The target was general stress protein CsbD from Chryseobacterium.

Target sequence: METNHNRPRIPFKITGDWKTQSKQLKEKFSVLTDWDLLFTEGKERELIEKVGNRLRKNREEVIDLLKYMNLSSI

Starting nanobody, numbered sequentially along the chain: EVQLVESGGGLVQAGGSLRLSCAASGSISNIEEMGWYRQAPGKQRVVVASISSSGITKYSNSVKGRFTISRDNAKNTVYLQMNSLKPEDTAVYYCWLFVGSVRLYWGQGTQVTVSS

In silico complex, binder last:
Amino acid sequence: METNHNRPRIPFKITGDWKTQSKQLKEKFSVLTDWDLLFTEGKERELIEKVGNRLRKNREEVIDLLKYMNLSSI
Amino acid sequence: EVQLVESGGGLVQAGGSLRLSCAASGSISNIEEMGWYRQAPGKQRVVVASISSSGITKYSNSVKGRFTISRDNAKNTVYLQMNSLKPEDTAVYYCWLFVGSVRLYWGQGTQVTVSS
Repeated sequence: METNHNRPRIPFKITGDWKTQSKQLKEKFSVLTDWDLLFTEGKERELIEKVGNRLRKNREEVIDLLKYMNLSSI
Repeated sequence: EVQLVESGGGLVQAGGSLRLSCAASGSISNIEEMGWYRQAPGKQRVVVASISSSGITKYSNSVKGRFTISRDNAKNTVYLQMNSLKPEDTAVYYCWLFVGSVRLYWGQGTQVTVSS
């Protein structure tokens, strides 16, 4: 995927309608709870860790998943 | 690894049509969903359309009835047929794919310009 040499490091930020994205994420992964997906602006790291622990995914995989949720929330 | 090659963009008059293609190179299994988004200069990204591995399609309201997304699973290719094009459709169009619930890939974009 991304190498550390060729892409600027931009902190991941949740954008768009998180209510819709989190609902869709729960539908995709039924093990996630509302508590896992509780999000406060600026707390992206904590959200990523909670989702990663629940889904057995590393940080990069969770970030890709969250980006996908944004792209697929029509 | 995975590379996406977009084609089919260009200049077209309003009311015209274009067909975008995006082929994923490499040996890829479990492409769960493929889609398109677009971005015009100085504007936020706009989601356009997606298609799941089972063929379920989704469209933004701004393109419903005018655009059709399809995929060829044997070629790992997604298509966007764009009809009745309008000047507001002018943007760089990016394809993306989501693989195995873990990886998001996206292309470099293809320019679509619709003149009035």

All structures and binding effects described here came from computation rather than measurement.

## Variant 1: F98->Y

Engineered into the starting nanobody, F98->Y tightened predicted binding. Both the old and new rings at this CDR3 position lay against target L65 and Y68. Elsewhere, binder E33 and K58 gained hydrogen bonds to target S72, so the added hydroxyl may have helped indirectly by adjusting how the nanobody sat. This variant became the baseline.

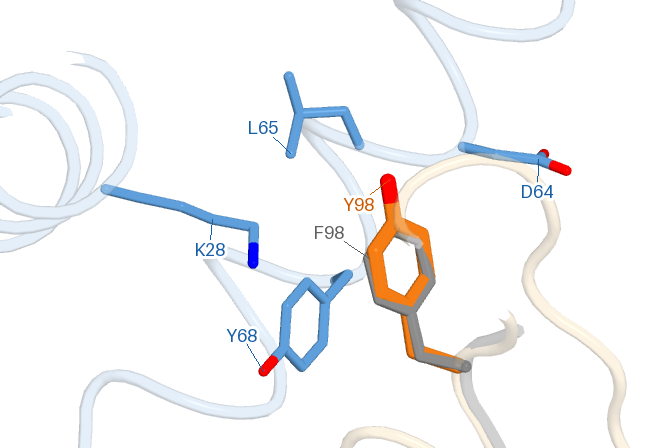
F98->Y, with the old side chain in gray, the new one in orange, and target K28, D64, L65 and Y68 in blue. Dashes in these pictures mark polar contacts in a single prediction; some don't hold up in repeat predictions, and the text doesn't count them.

## Variant 2: Y98->S

Against the baseline, the Y98->S variant lost heavily on predicted affinity. No reliable bound arrangement emerged, probably because serine was too small to replace the ring against target L65 and Y68. The binder kept Y98.

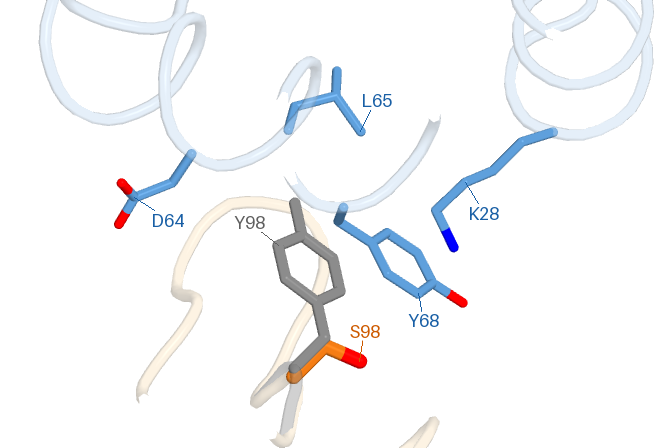
Y98->S laid onto the baseline's pose, with target K28, D64, L65 and Y68.

## Variant 3: S54->G and V102->F

Following S54->G and V102->F, predicted binding was enhanced. In CDR3, valine had reached only target E61, whereas phenylalanine also met F29, L55, K57 and L65, a largely nonpolar patch suited to an aromatic ring. Binder S101 lost its backbone hydrogen bond to target K57. Position 54 in CDR2 made no lasting contact in either form, making F102 the likelier contributor, although neither substitution was tried alone. Both entered the baseline.

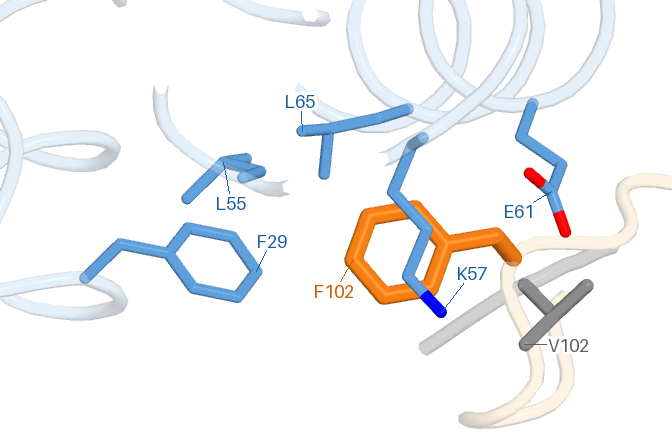
V102->F with target F29, L55, K57, E61 and L65.

## Variant 4: S29->T

Introduced into the baseline, S29->T roughly preserved predicted binding. Neither serine nor the slightly bulkier threonine engaged the target from this CDR1 position, and the baseline stood.

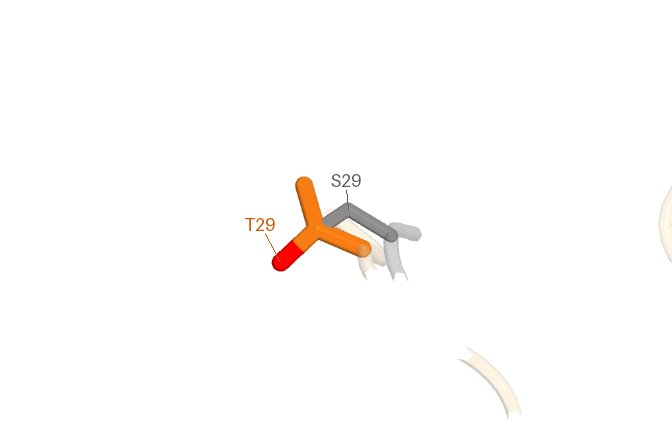
S29->T, with no target residue close enough to draw.

## Variant 5: I28->V, S29->T and N30->G

The variant combining I28->V, S29->T and N30->G essentially tied with the baseline on computed affinity. These CDR1 residues had no stable contact with the target before or after, which may explain why even removing a side chain mattered little. The set was not adopted.

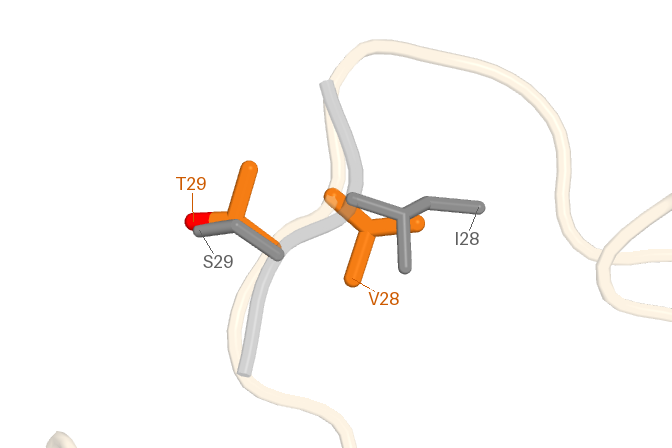
I28->V and S29->T, with no target residue in drawing range.

## Variant 6: F102->Y

Following F102->Y, modelled binding was sharply reduced. Tyrosine kept contact with target E61 but lost F29, L55, K57 and L65, and the return of the hydrogen bond from binder S101's backbone to target K57 did not compensate. The patch probably could not accommodate a hydroxyl, which needs room and a polar partner when buried. F102 stayed in the baseline.

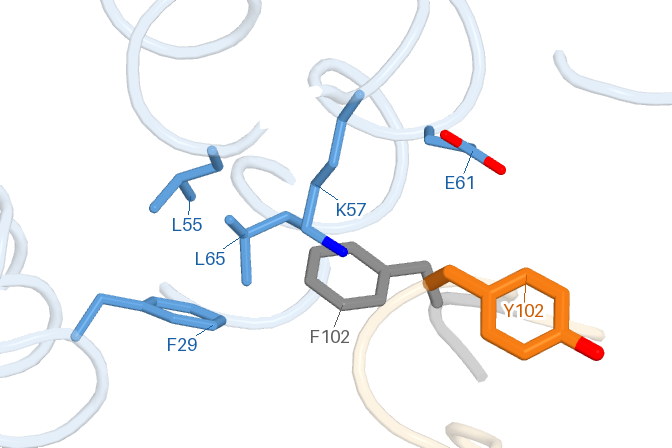
F102->Y beside target F29, L55, K57, E61 and L65.

## Variant 7: S29->T and N30->G

Built into the baseline, S29->T and N30->G left predicted binding about the same. Both CDR1 positions again stayed out of steady contact with the target, and the pair was set aside.

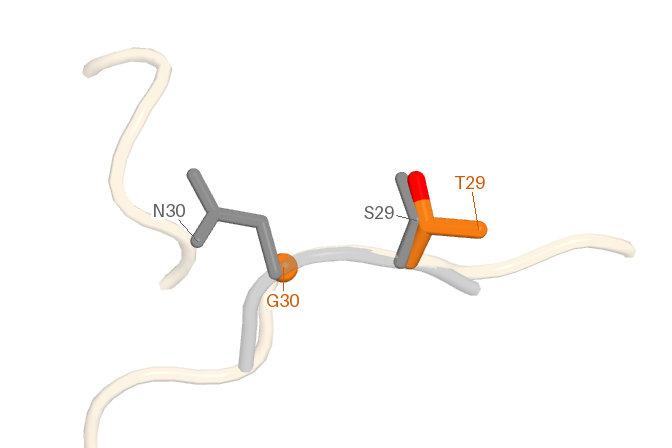
S29->T and N30->G, with no target residue near enough to show.

## Variant 8: I28->V and G100->E

Against the baseline, the variant with I28->V and G100->E came out about even on predicted affinity. Neither position had engaged the target, and neither the shorter CDR1 side chain nor the new CDR3 carboxylate found a partner there. The baseline was unchanged.

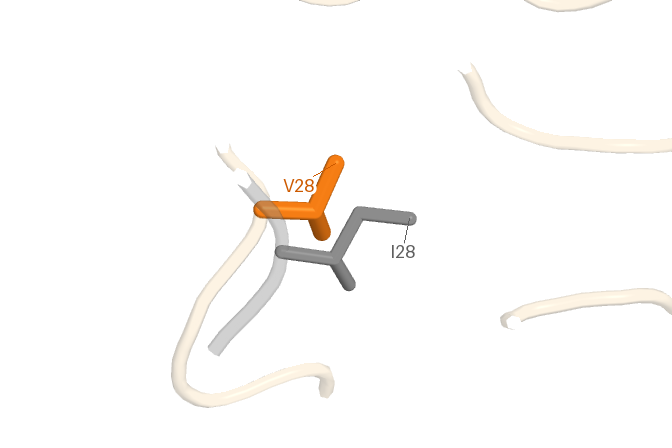
I28->V, with no target residue close enough to appear.

## Variant 9: I28->V and V99->L

Following I28->V and V99->L, computed binding was essentially unaltered. These conservative hydrophobic exchanges, in CDR1 and CDR3 respectively, involved no persistent target contact before or after. The variant was not taken forward.

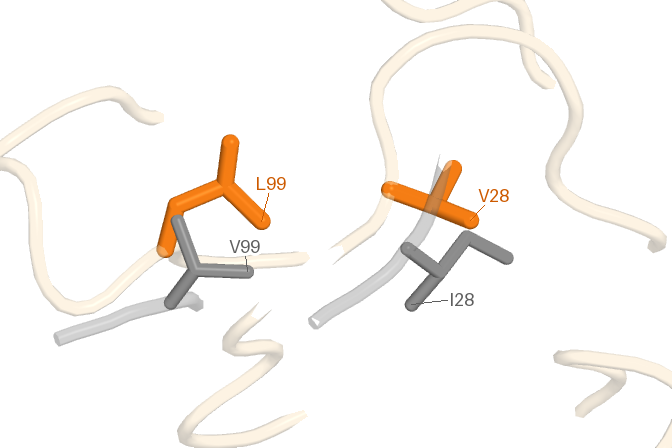
I28->V and V99->L, with no target residue within drawing distance.

## Variant 10: E33->N, K58->P and Y59->W

Engineered together into the baseline, E33->N, K58->P and Y59->W greatly loosened predicted binding. E33 in CDR1 had hydrogen-bonded to target Y68 and S72. In CDR2, K58 had bonded to target S72 and rested against I74, which binder Y59 only grazed.

The variant could not be placed on the target with confidence and was dropped. The shorter asparagine and the rigid proline plausibly disrupted the hydrogen bonds, but the effects of the three substitutions could not be separated.

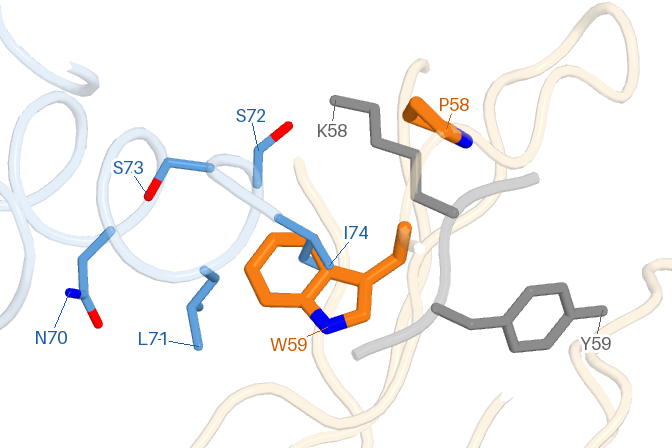
Y59->W and K58->P overlaid on the baseline's pose, with target N70, L71, S72, S73 and I74.

## Variant 11: S101->T and R103->E

The variant carrying S101->T and R103->E fell far behind the baseline on predicted affinity. It had no dependable pose and was discarded. These CDR3 residues had only brushed target E61 and D64, respectively, so their contacts did not explain so large a loss. One possibility was repulsion between the new glutamate and the target's acidic E60, E61 and D64, though the threonine may also have contributed.

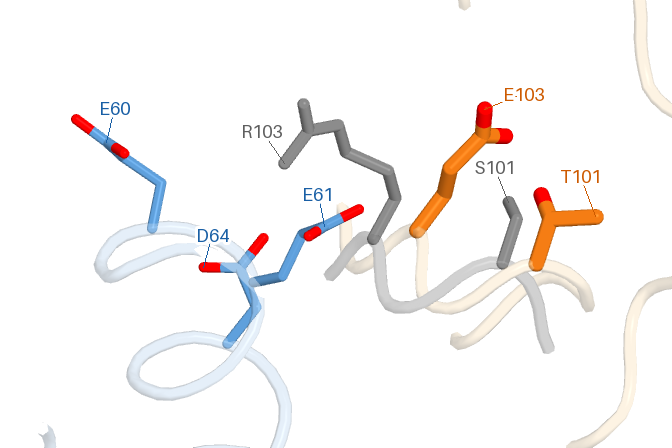
R103->E and S101->T laid onto the baseline's pose, with target E60, E61 and D64.

## Variant 12: Y98->G

Following Y98->G, predicted binding dropped steeply. Glycine removed the ring that had covered target L65 and Y68, and the bound position became uncertain. As with serine, this suggested that the site needed a large side chain, and Y98 was retained.

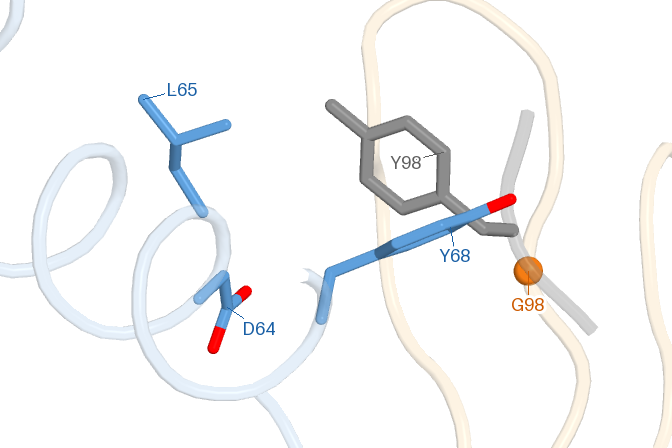
Y98->G with target D64, L65 and Y68.

## Variant 13: Y98->W and F102->L

Placed in the baseline, Y98->W and F102->L loosened modelled binding. Tryptophan still met target L65 and Y68 and added D64, but leucine held only E61. Binder E32 also lost its salt bridge to target K28, while E33 and K58 lost hydrogen bonds to target S72. Leucine may have underfilled its patch, or the larger indole may have disturbed the polar contacts. Neither was kept.

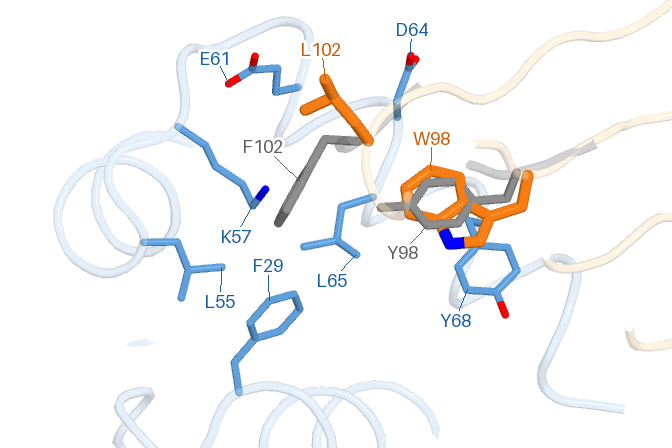
F102->L and Y98->W with target F29, L55, K57, E61, D64, L65 and Y68.

## Variant 14: F102->L and L104->K

Against the baseline, the variant with F102->L and L104->K lost by a wide margin on predicted affinity. It gave no trustworthy complex and was rejected. L104 in CDR3 had nestled against target D64, K67 and L71, with its backbone hydrogen-bonded to D64. Putting a positive charge beside target K67 and L71 may have compounded the loss of the F102 ring.

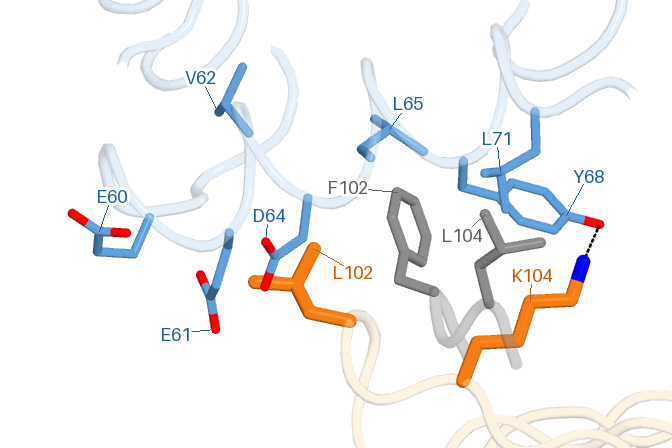
F102->L and L104->K with target E60, E61, V62, D64, L65, Y68 and L71.

## Variant 15: R103->G and L104->I

Following R103->G and L104->I, computed binding was reduced, and the nanobody shifted on the target. Glycine gave up arginine's faint contact with target D64. Isoleucine still touched D64 but lacked the backbone hydrogen bond, and met target L65 and Y68 instead of K67 and L71.

Binder Y98 traded target L65 for K28, binder W106 gained packing and a hydrogen bond with target D64, and binder K58 lost a bond to target S72. Either glycine's flexibility or isoleucine's branching near the backbone could have reshaped CDR3. The baseline stood.

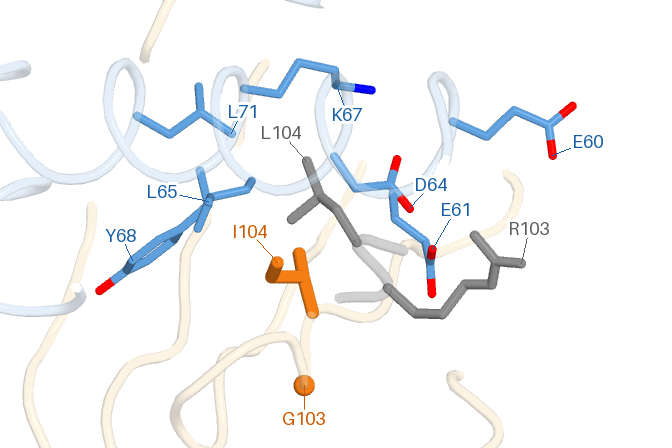
L104->I and R103->G with target E60, E61, D64, L65, K67, Y68 and L71.

## Variant 16: S29->T, V99->L and G100->E

Added together to the baseline, S29->T, V99->L and G100->E tightened predicted binding. None of these positions held a steady target contact before or after. Elsewhere, binder E32, Y98 and W106 gained contact with target Y68, D64 and E2, respectively, while binder F102 lost target L55.

Each substitution had already appeared in a variant with little effect, so the combination may have acted through loop shape, but direct contacts did not explain the gain. All three joined the baseline.

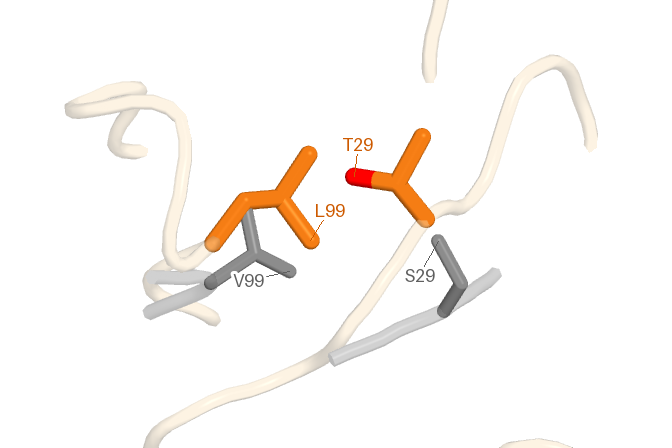
S29->T and V99->L, with no target residue near enough to draw.

## Variant 17: Y59->L and F102->A

Against the new baseline, the variant with Y59->L and F102->A lost on predicted affinity. Leucine skimmed target I74 much as tyrosine had, whereas alanine kept E61 but gave up F29, K57 and L65. Binder E33 and K58 lost hydrogen bonds to target S72, and binder W106 parted from target T3. The missing F102 ring seemed the likelier cause, though it was not isolated here. Neither substitution was kept.

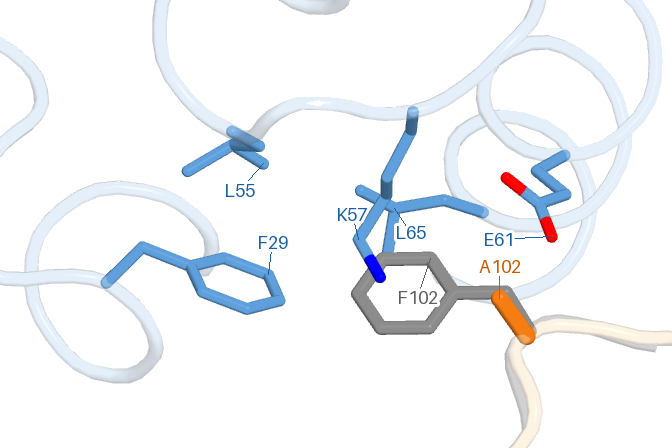
F102->A with target F29, L55, K57, E61 and L65.

## The resulting design

Variant 16 was the best overall and was predicted to bind far better than the starting nanobody. It carried S29->T, S54->G, F98->Y, V99->L, G100->E and V102->F, and its interface was modelled with confidence.

Final sequence: EVQLVESGGGLVQAGGSLRLSCAASGSITNIEEMGWYRQAPGKQRVVVASISSGGITKYSNSVKGRFTISRDNAKNTVYLQMNSLKPEDTAVYYCWLYLESFRLYWGQGTQVTVSS

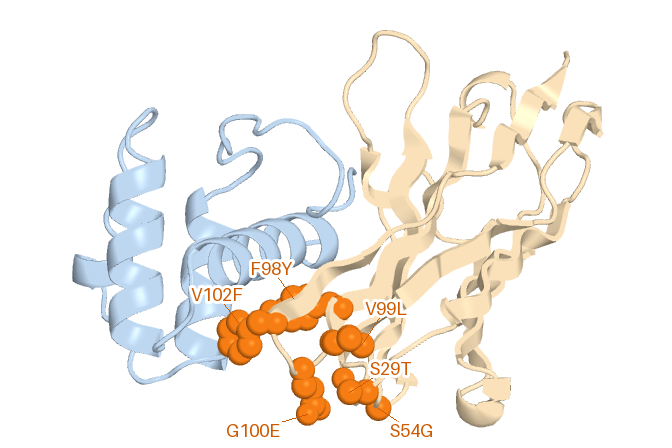
The final complex, with the target in pale blue, the binder in pale orange and side chains that differ from the start as orange spheres.

## What the predictions favored

The predictions favored large CDR3 side chains against the target's helical surface. Binder position 102 did best with phenylalanine against target F29, K57, E61 and L65, and position 98 with tyrosine against target D64, L65 and Y68. Adding a ring hydroxyl thus helped at 98 but was very costly at 102. Leucine appeared to suit position 104, and arginine 103, where it formed a salt bridge with target E60 in the final model, although neither was changed alone.

Around this core, binder E32 paired with target K28, and binder E33 and K58 hydrogen-bonded to target S72. Binder Y37, V47 and W96 supplied nonpolar surface against target L71, and binder W106 met target E2 and T3, but these residues, like E32, were never varied.

The predictions argued against very small residues at binder position 98 and tyrosine at 102. On the less direct evidence of combined substitutions, they also disfavored smaller aliphatic residues at 102, an acid at 103, lysine or isoleucine at 104, and disruption of E33 and K58. Binder positions 28 to 30, 54, 99 and 100 tolerated the substitutions tried, with gains seen only in combinations.